Biochemist: The target is subunit IIA of a gammaproteobacterial PTS lactose/cellobiose transporter: MDISLEDIVTELVVNGGFAKSKSIMAIQCAKKGLFSDADACIKEANEALLKAHQFQTHLLHEEANGNHVSNVSLVIVHGQDHLMNAITSRDLAIEMIDMYKLIHSK

The starting antibody Fv is: VH: QVQLQESGPGLVKPSQTLSLTCTVSGYSITSVQFWNWIRQHPGKGLEWIGYILSSGSTAYNPSLKSRVTISRDTSKNQFSLKLSSVTAADTAVYYCARLQVADDYWGQGTLVTVSS VL: DVVMTQSPLSLPVTLGQPASISCRSSQSLVTPHGMILVEWFQQRPGQSPRLLIYGASERASGVPDRFSGSGSGTDFTLKISRVEAEDVGVYYCYQLARLPPTFGQGTKLEIK

The two are predicted to dock like this:
Amino acid sequence: MDISLEDIVTELVVNGGFAKSKSIMAIQCAKKGLFSDADACIKEANEALLKAHQFQTHLLHEEANGNHVSNVSLVIVHGQDHLMNAITSRDLAIEMIDMYKLIHSK
Amino acid sequence: QVQLQESGPGLVKPSQTLSLTCTVSGYSITSVQFWNWIRQHPGKGLEWIGYILSSGSTAYNPSLKSRVTISRDTSKNQFSLKLSSVTAADTAVYYCARLQVADDYWGQGTLVTVSS
Amino acid sequence: DVVMTQSPLSLPVTLGQPASISCRSSQSLVTPHGMILVEWFQQRPGQSPRLLIYGASERASGVPDRFSGSGSGTDFTLKISRVEAEDVGVYYCYQLARLPPTFGQGTKLEIK
Repeated sequence: MDISLEDIVTELVVNGGFAKSKSIMAIQCAKKGLFSDADACIKEANEALLKAHQFQTHLLHEEANGNHVSNVSLVIVHGQDHLMNAITSRDLAIEMIDMYKLIHSK
Repeated sequence: QVQLQESGPGLVKPSQTLSLTCTVSGYSITSVQFWNWIRQHPGKGLEWIGYILSSGSTAYNPSLKSRVTISRDTSKNQFSLKLSSVTAADTAVYYCARLQVADDYWGQGTLVTVSS
Repeated sequence: DVVMTQSPLSLPVTLGQPASISCRSSQSLVTPHGMILVEWFQQRPGQSPRLLIYGASERASGVPDRFSGSGSGTDFTLKISRVEAEDVGVYYCYQLARLPPTFGQGTKLEIK
């Protein structure tokens, strides 16, 4: 069965990129002491990561059922790299927000 | 405004194929989204039937997989459910829905009765 | 398949009082990176379901802040801080972390 998964991988890249961008914005807001805005940015990043994970779940289903296209395995790896990068960026942003909260309390 | 509307026969005879169509307005089904069929048996809870992505990729409930086909017609902005070899146990309200994380749109639901 | 088990299945509540519904999954739904693909739906009498909570704890657009979700791992909770008459209906937890996605049995909330 030939099924194009490229559009699904594109959703991993787009949502991962959006989550990373919002994580960086959250750090910038926290640097300015705008912690309510920083938390809102993290919420948007989390939403995008949840969407990306929903698409990842479908890709894993296709692989588990033998319905994969081997000629796109590098594209799938690229999509997964964006997802992992975005998760790391979000986790670091949360820690940086906490650091800025301490800095602004002094 | 995104709207989904189910259409199809409300009465289907045993052993025949249940066929429903969901017409989507206000949004293109060519966008990468999860287009779902879900059913609710009388007096019971919700059961996921399956979905189709804009790419044509599908996933089906294993309990129904041998009898279910979900397809799309992008020129009509529609996606469809076929459930073969129906019995009285398939009597339910059938919903089509766009179920994406954080966001959902449901049809009004259509009762399909399987009876001779 | 991941089984989602709700408790209670019937929940009579006095108007204005809090309500709590629990949902337990047969498998952990938390990824190593903390992504939780658990949702709660509300179905009012005669209506289609609507999303209340996604990501275990995030309110969907237009959902009043009296609704909240929590949980991780296998245990998830939906809370209504002050039940209103419009909250009557059936509440379903739902997981989409594993295929097939699965619903809980539903919890019928009624005003007593």

How does it sit?

Structural biologist: Across a mostly helical surface. The heavy chain (HC) covers target Asp7, Ile8, Gln54, Phe55 and His58, while the light chain (LC) covers Leu49, Leu50, His53 and Thr57. Numbering is sequential along each chain, and residues without HC or LC are the target's. All structures and outcomes here are computed, not measured.

Biochemist: Round one changes HC Ser57 to His, LC Leu37 to His and LC Tyr54 to Leu. What do the originals touch?

Structural biologist: HC Ser57 hydrogen-bonds to His58 and Glu62, LC Leu37 rests on Leu50 and His53, and LC Tyr54 hydrogen-bonds to Glu47. The variant is predicted to bind far worse, with no reliable placement. Losing a hydroxyl at Glu47 and putting a polar ring against Leu50 could both hurt.

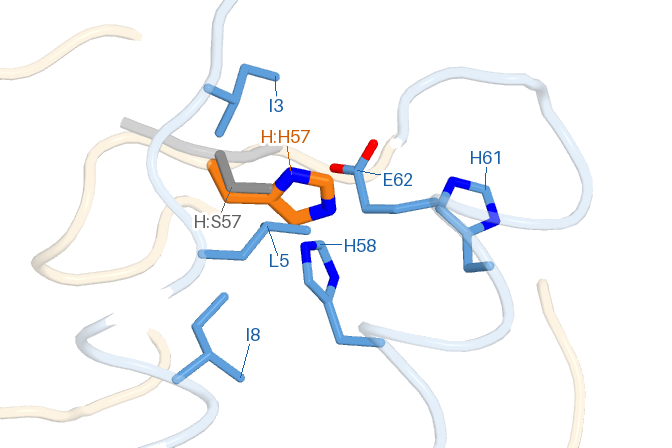
HC Ser57 to His, overlaid on the earlier pose near His58 and Glu62, with the old side chain gray, the new orange and target residues blue. The close-ups each come from a single predicted structure, whose polar contacts are dashed; the text follows the consensus of the predictions, so the two can differ.

Biochemist: What about HC Ser57 to Arg, LC His33 to Gln and LC Leu99 to Tyr?

Structural biologist: LC His33 contacts Ile87 and Arg90, and LC Leu99 meets Thr57 and His61. This combination is expected to enhance affinity and becomes the best design so far. HC Arg57 reaches Ser4 and Leu5 and forms a salt bridge with Glu62, LC Gln33 hydrogen-bonds to His53, and LC Tyr99 lies against His61. The charge pairing may help, but it isn't tested alone.

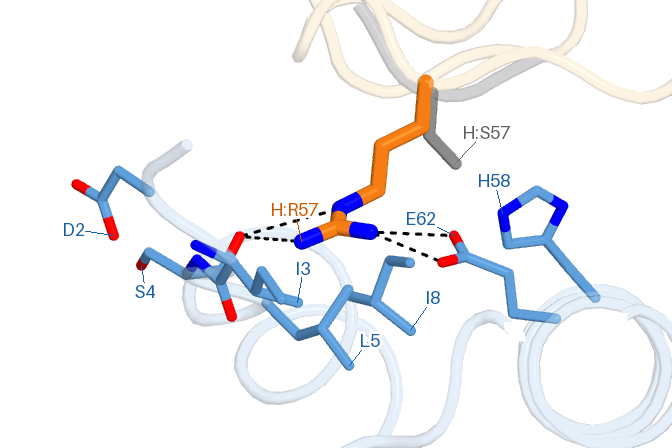
HC Ser57 to Arg, with Ser4, Leu5 and Glu62.

Biochemist: Next come HC Ala102 to Pro, LC Leu37 to Phe and LC Tyr99 to Phe.

Structural biologist: The originals touch Glu47, the Leu50/His53 pair and His61, respectively. The variant scores below the best design so far. Those contacts survive, but HC Val101 loses Gln54, including a backbone hydrogen bond, perhaps because the adjacent proline constrains the loop.

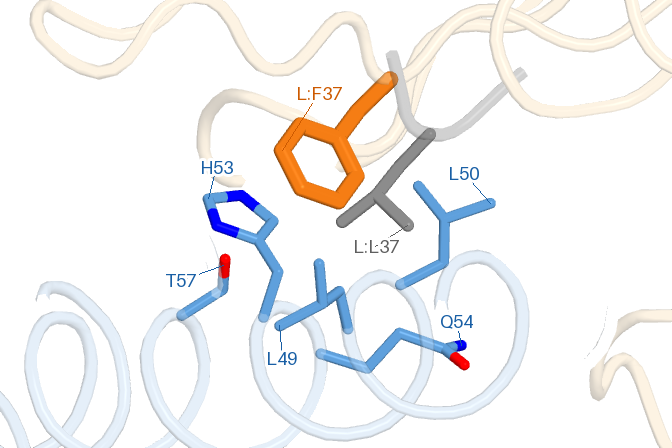
LC Leu37 to Phe, with Leu50 and His53.

Biochemist: And LC Thr31 to Asn with LC Leu96 to Phe?

Structural biologist: LC Thr31 leans on His53, and LC Leu96 on Gln54. The pair is predicted to boost binding, so both are carried forward. LC Asn31 hydrogen-bonds to His53, and LC Phe96 offers Gln54 a broader face. Either could account for the gain.

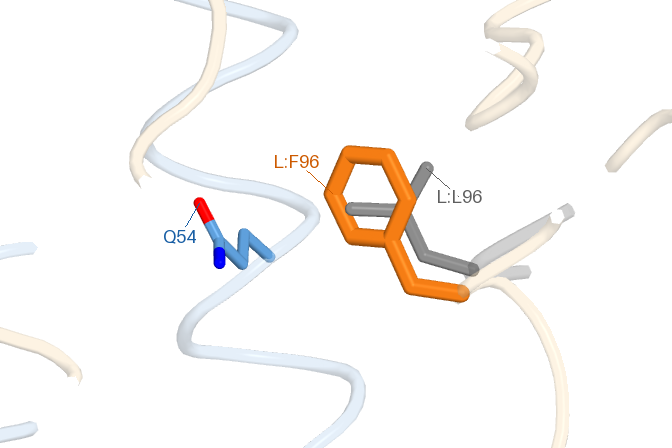
LC Leu96 to Phe, beside Gln54.

Biochemist: Round five has HC Ser55 to Val, HC Arg57 to Ser and LC Gln33 to Leu.

Structural biologist: HC Ser55 touches Ser4, HC Arg57 now pairs with both Asp2 and Glu62, and LC Gln33 meets Ile87. Predicted binding is worse. HC Val55 finds Asp7 and Ile8, and LC Leu33 adds Leu83 and Met84. HC Ser57 hydrogen-bonds to His58 and Glu62, but the lost salt bridges may matter in this combination.

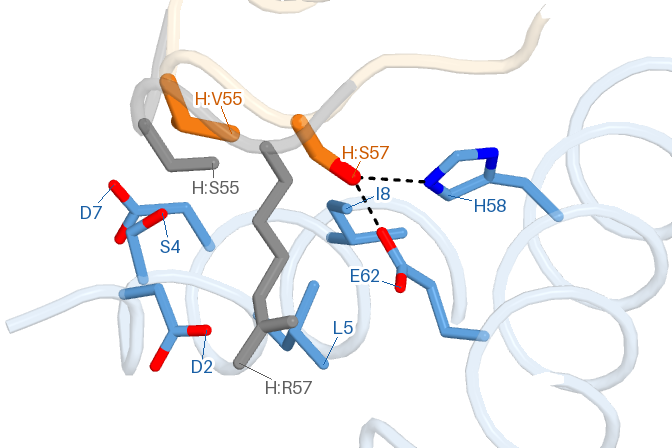
HC Arg57 to Ser and HC Ser55 to Val, with Asp2, Asp7, Ile8, His58 and Glu62.

Biochemist: How about HC Leu53 to Lys and LC Leu37 to Ser?

Structural biologist: HC Leu53 nestles against Ile8 and His58, and LC Leu37 against His53. The mutations are expected to reduce affinity sharply. HC Lys53 bridges to Glu62 and LC Ser37 hydrogen-bonds to His53, but these polar links apparently cannot replace the leucines' packing.

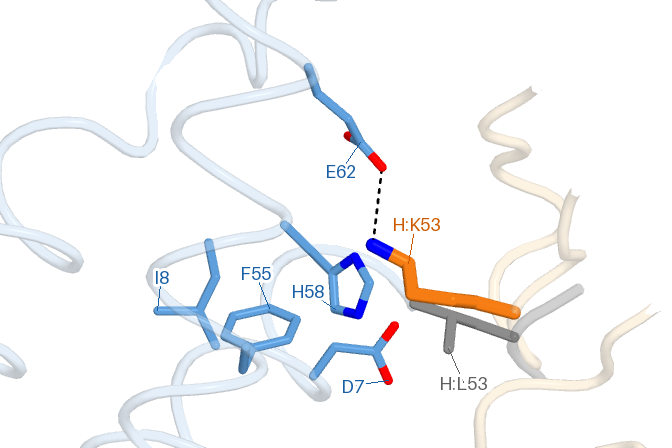
HC Leu53 to Lys, with Ile8, His58 and Glu62.

Biochemist: Then LC Met35 to Leu, LC Phe96 to Pro and LC Tyr99 to Phe?

Structural biologist: LC Met35 covers Leu49, Leu50 and His53, LC Phe96 meets Gln54, and LC Tyr99 now spans Thr57, His58 and His61. Predicted binding is about unchanged, and nothing is kept. LC Leu35 preserves its patch, LC Pro96 only grazes the target, and LC Phe99 retains just His61. A new salt bridge from HC Asp103 to Lys51 may offset the losses.

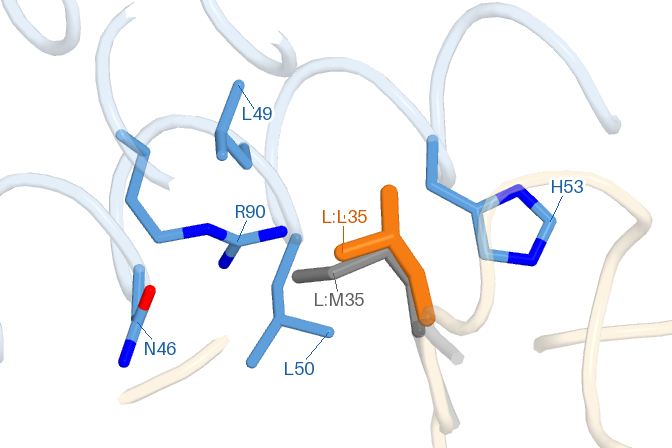
LC Met35 to Leu, with Leu49, Leu50 and His53.

Biochemist: Round eight combines HC Arg57 to Ser, LC Gln33 to Leu, LC Met35 to Leu and LC Ala97 to Gly.

Structural biologist: The first three have the contacts already described, and LC Ala97 brushes Thr57. It scores level with the best design so far, which stays. HC Ser57 again bonds to His58 and Glu62, LC Leu33 meets Met84 and Ile87, LC Leu35 holds its patch, and LC Gly97 stays marginal. So the arginine's salt bridges seem dispensable in some settings.

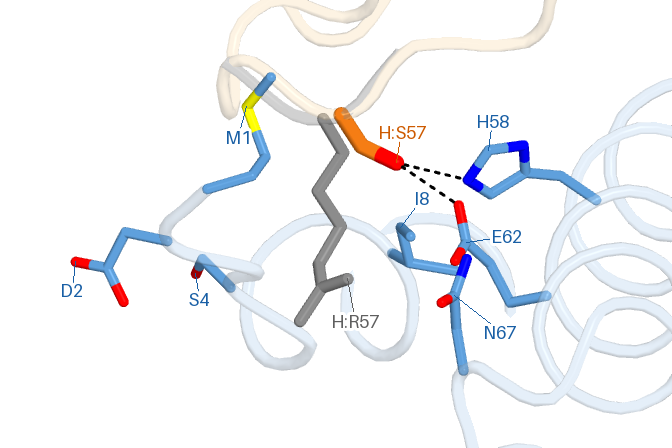
HC Arg57 to Ser, with Asp2, Ser4, His58 and Glu62.

Biochemist: What of HC Phe34 to Ser, HC Ala59 to Trp, LC Met35 to Trp and LC Glu58 to Gln?

Structural biologist: HC Phe34 lies across Gln54, Phe55 and His58, and LC Met35 across the Leu50 patch. HC Ala59 and LC Glu58 skim His61 and Lys43. This set is predicted to diminish binding greatly, and its position on the target is uncertain. Removing a central ring while adding two bulky ones plausibly spoils the fit.

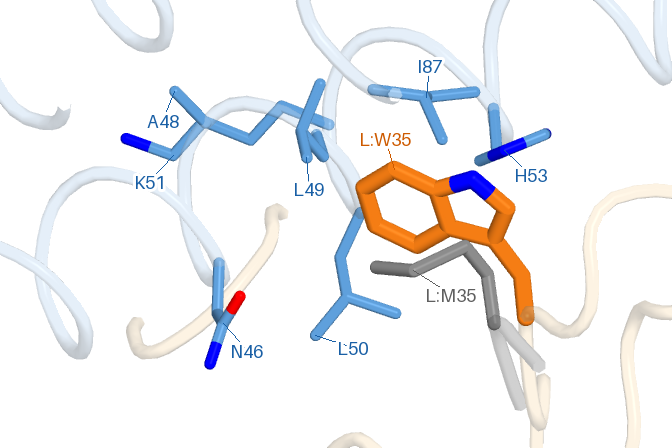
LC Met35 to Trp, overlaid on the earlier pose near Leu49, Leu50 and His53.

Biochemist: And HC Asp103 to Ser with LC Tyr99 to Lys?

Structural biologist: HC Asp103 hardly reaches Lys51, while LC Tyr99 spans Thr57, His58 and His61. The result scores far below the best design so far. HC Ser103 has no lasting contact, and LC Lys99 keeps only His61. A flexible cation probably suits those histidines less than a ring does.

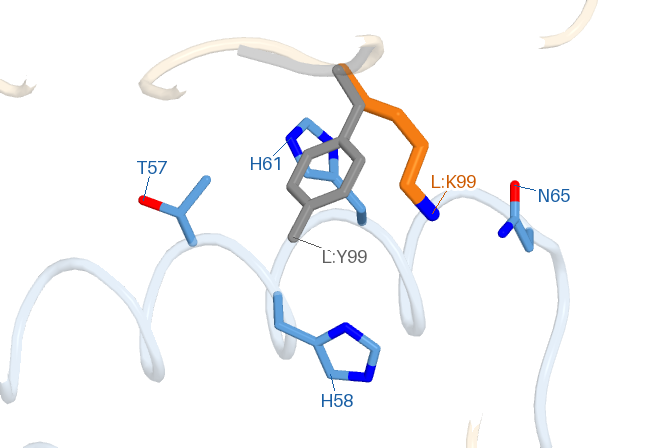
LC Tyr99 to Lys, with Thr57, His58 and His61.

Biochemist: Round eleven brings HC Ser55 to Val, HC Gln100 to Asn, LC Met35 to Leu and LC Ala97 to Gly.

Structural biologist: HC Ser55 touches Ser4, HC Gln100 grazes Gln54 and Phe55, LC Met35 covers the Leu50 patch, and LC Ala97 brushes Thr57. The variant is predicted to bind better, and all four are kept. LC Leu35 adds Ile87, the other three make little contact, and HC Ser54 gains a hydrogen bond to Ser4. Three of these mutations appear earlier without a gain, so context probably matters.

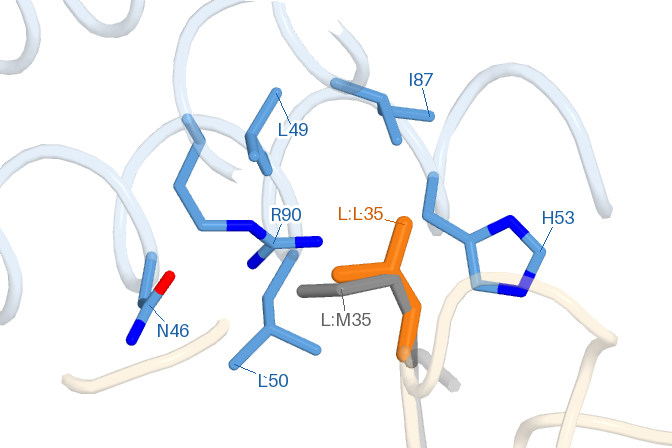
LC Met35 to Leu, with Leu49, Leu50, His53 and Ile87.

Biochemist: Next are HC Asn100 to Thr, HC Ala102 to Lys, HC Asp103 to Glu and LC Tyr99 to Leu.

Structural biologist: HC Asn100 skims Gln54, HC Ala102 touches Glu47, HC Asp103 has no stable partner, and LC Tyr99 spans its usual three. Together the mutations are expected to reduce affinity. HC Lys102 pairs with Glu47 and HC Glu103 with Lys51, but LC Leu99 and HC Phe34 both lose His58. The salt bridges may not repay that packing.

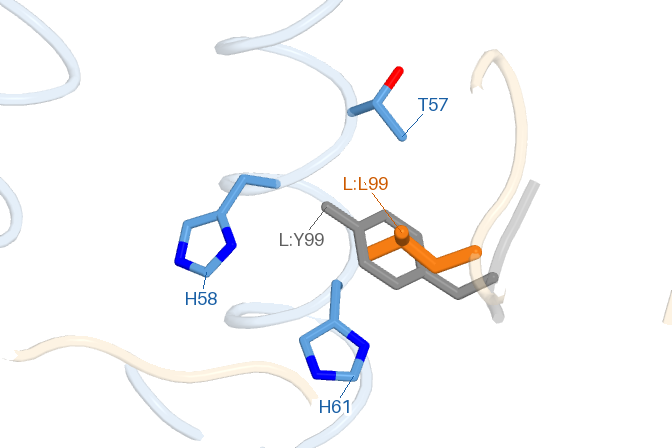
LC Tyr99 to Leu, with Thr57, His58 and His61.

Biochemist: What about HC Tyr51 to Val, HC Leu53 to Tyr, HC Ser54 to His and HC Asn100 to Thr?

Structural biologist: In order, the originals hydrogen-bond to His58, pack against Ile8 and His58, hydrogen-bond to Ser4, and skim Gln54. This variant is predicted to bind worse. Both hydrogen bonds vanish and HC Tyr53 loses Ile8, which likely loosens this end of the interface.

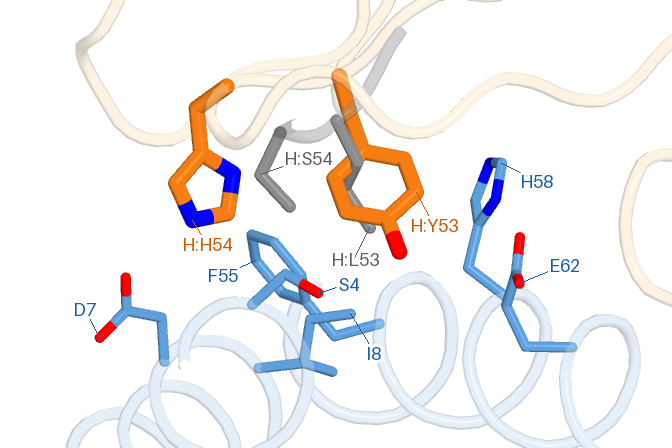
HC Leu53 to Tyr and HC Ser54 to His, with Ser4, Ile8 and His58.

Biochemist: Then HC Leu53 to Ile, HC Arg57 to Lys, HC Leu99 to Arg and LC Phe96 to Tyr?

Structural biologist: HC Leu53 sits on Ile8 and His58, HC Arg57 bridges Asp2 and Glu62, and HC Leu99 and LC Phe96 engage Gln54. Predicted affinity falls steeply. HC Ile53 and LC Tyr96 keep their partners, but HC Lys57 loses Glu62. HC Arg99 and HC Val101 both lose backbone hydrogen bonds to Gln54, suggesting a displaced loop.

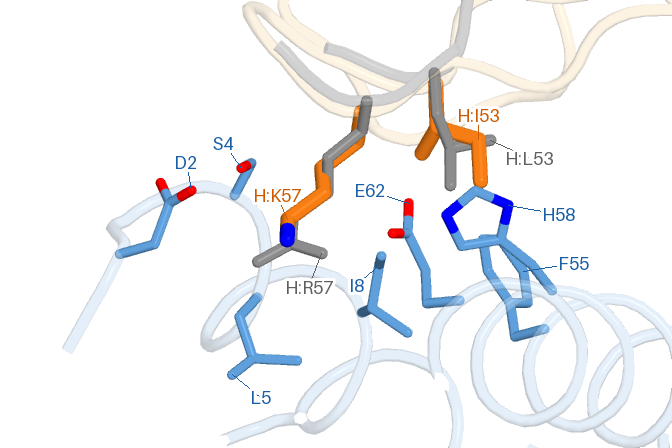
HC Arg57 to Lys and HC Leu53 to Ile, with Asp2, Ile8, His58 and Glu62.

Biochemist: Round fifteen has HC Phe34 to Trp, HC Asn100 to Ala, LC Leu35 to Val and LC Ile36 to Trp.

Structural biologist: HC Phe34 covers Gln54, Phe55 and His58, and LC Leu35 covers Leu49, Leu50, His53 and Ile87. The other two graze Gln54 and Leu50. It scores far below the best design so far. HC Trp34 keeps its partners, but LC Val35 reaches only Leu50, probably being too short for the patch.

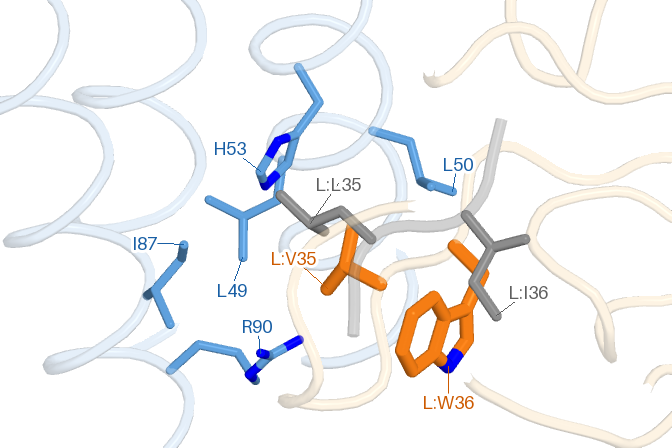
LC Leu35 to Val and LC Ile36 to Trp, with Leu49, Leu50, His53 and Ile87.

Biochemist: And LC Gly55 to Met with LC Phe96 to Trp?

Structural biologist: LC Gly55 just reaches Leu50, and LC Phe96 rests on Gln54. The pair is predicted to diminish binding markedly. Both larger residues contact Leu50, and LC Met55 adds Asn46, yet HC loses its hydrogen bonds to Ser4. The added bulk may tilt the antibody.

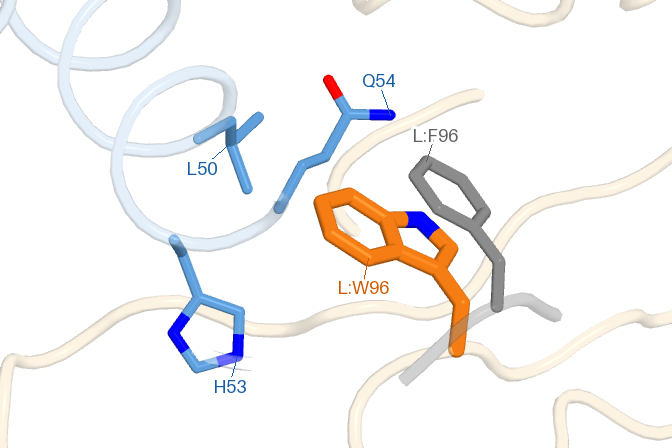
LC Phe96 to Trp, with Leu50, His53 and Gln54.

Biochemist: Which design is best overall?

Structural biologist: Round eleven's, which is predicted to bind far better than the start, with moderate confidence in its interface: VH: QVQLQESGPGLVKPSQTLSLTCTVSGYSITSVQFWNWIRQHPGKGLEWIGYILSVGRTAYNPSLKSRVTISRDTSKNQFSLKLSSVTAADTAVYYCARLNVADDYWGQGTLVTVSS VL: DVVMTQSPLSLPVTLGQPASISCRSSQSLVNPQGLILVEWFQQRPGQSPRLLIYGASERASGVPDRFSGSGSGTDFTLKISRVEAEDVGVYYCYQFGRYPPTFGQGTKLEIK

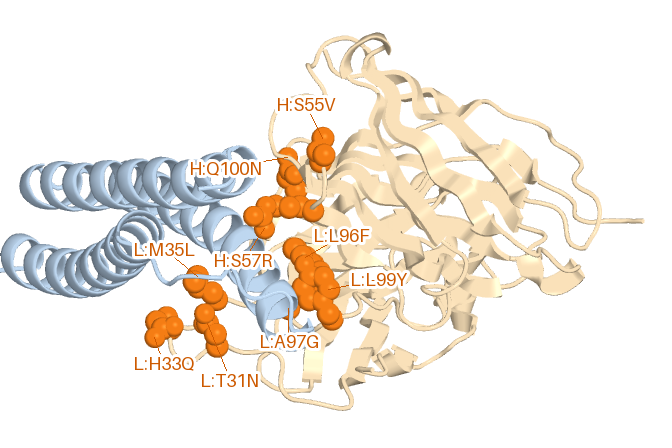
The final complex, target pale blue and binder pale orange, with side chains that differ from the start as orange spheres.

Biochemist: So what does this target want?

Structural biologist: The predictions favor medium-sized hydrophobic side chains, such as LC Leu35 and LC Leu37 over Leu50 and His53, and HC Leu53 against Ile8. They favor rings around Gln54, His58 and His61, supplied by HC Phe34, HC Tyr51, LC Phe96 and LC Tyr99. The backbones of HC Leu99 and HC Val101 should keep their hydrogen bonds to Gln54. At the edges, HC Arg57 suits Asp2 and Glu62, though serine can serve, and LC Tyr54 suits Glu47. Since mutations come in groups, individual roles remain inferences, but the predictions argue against trading packing for charge or crowding the Leu50 patch with bulky residues.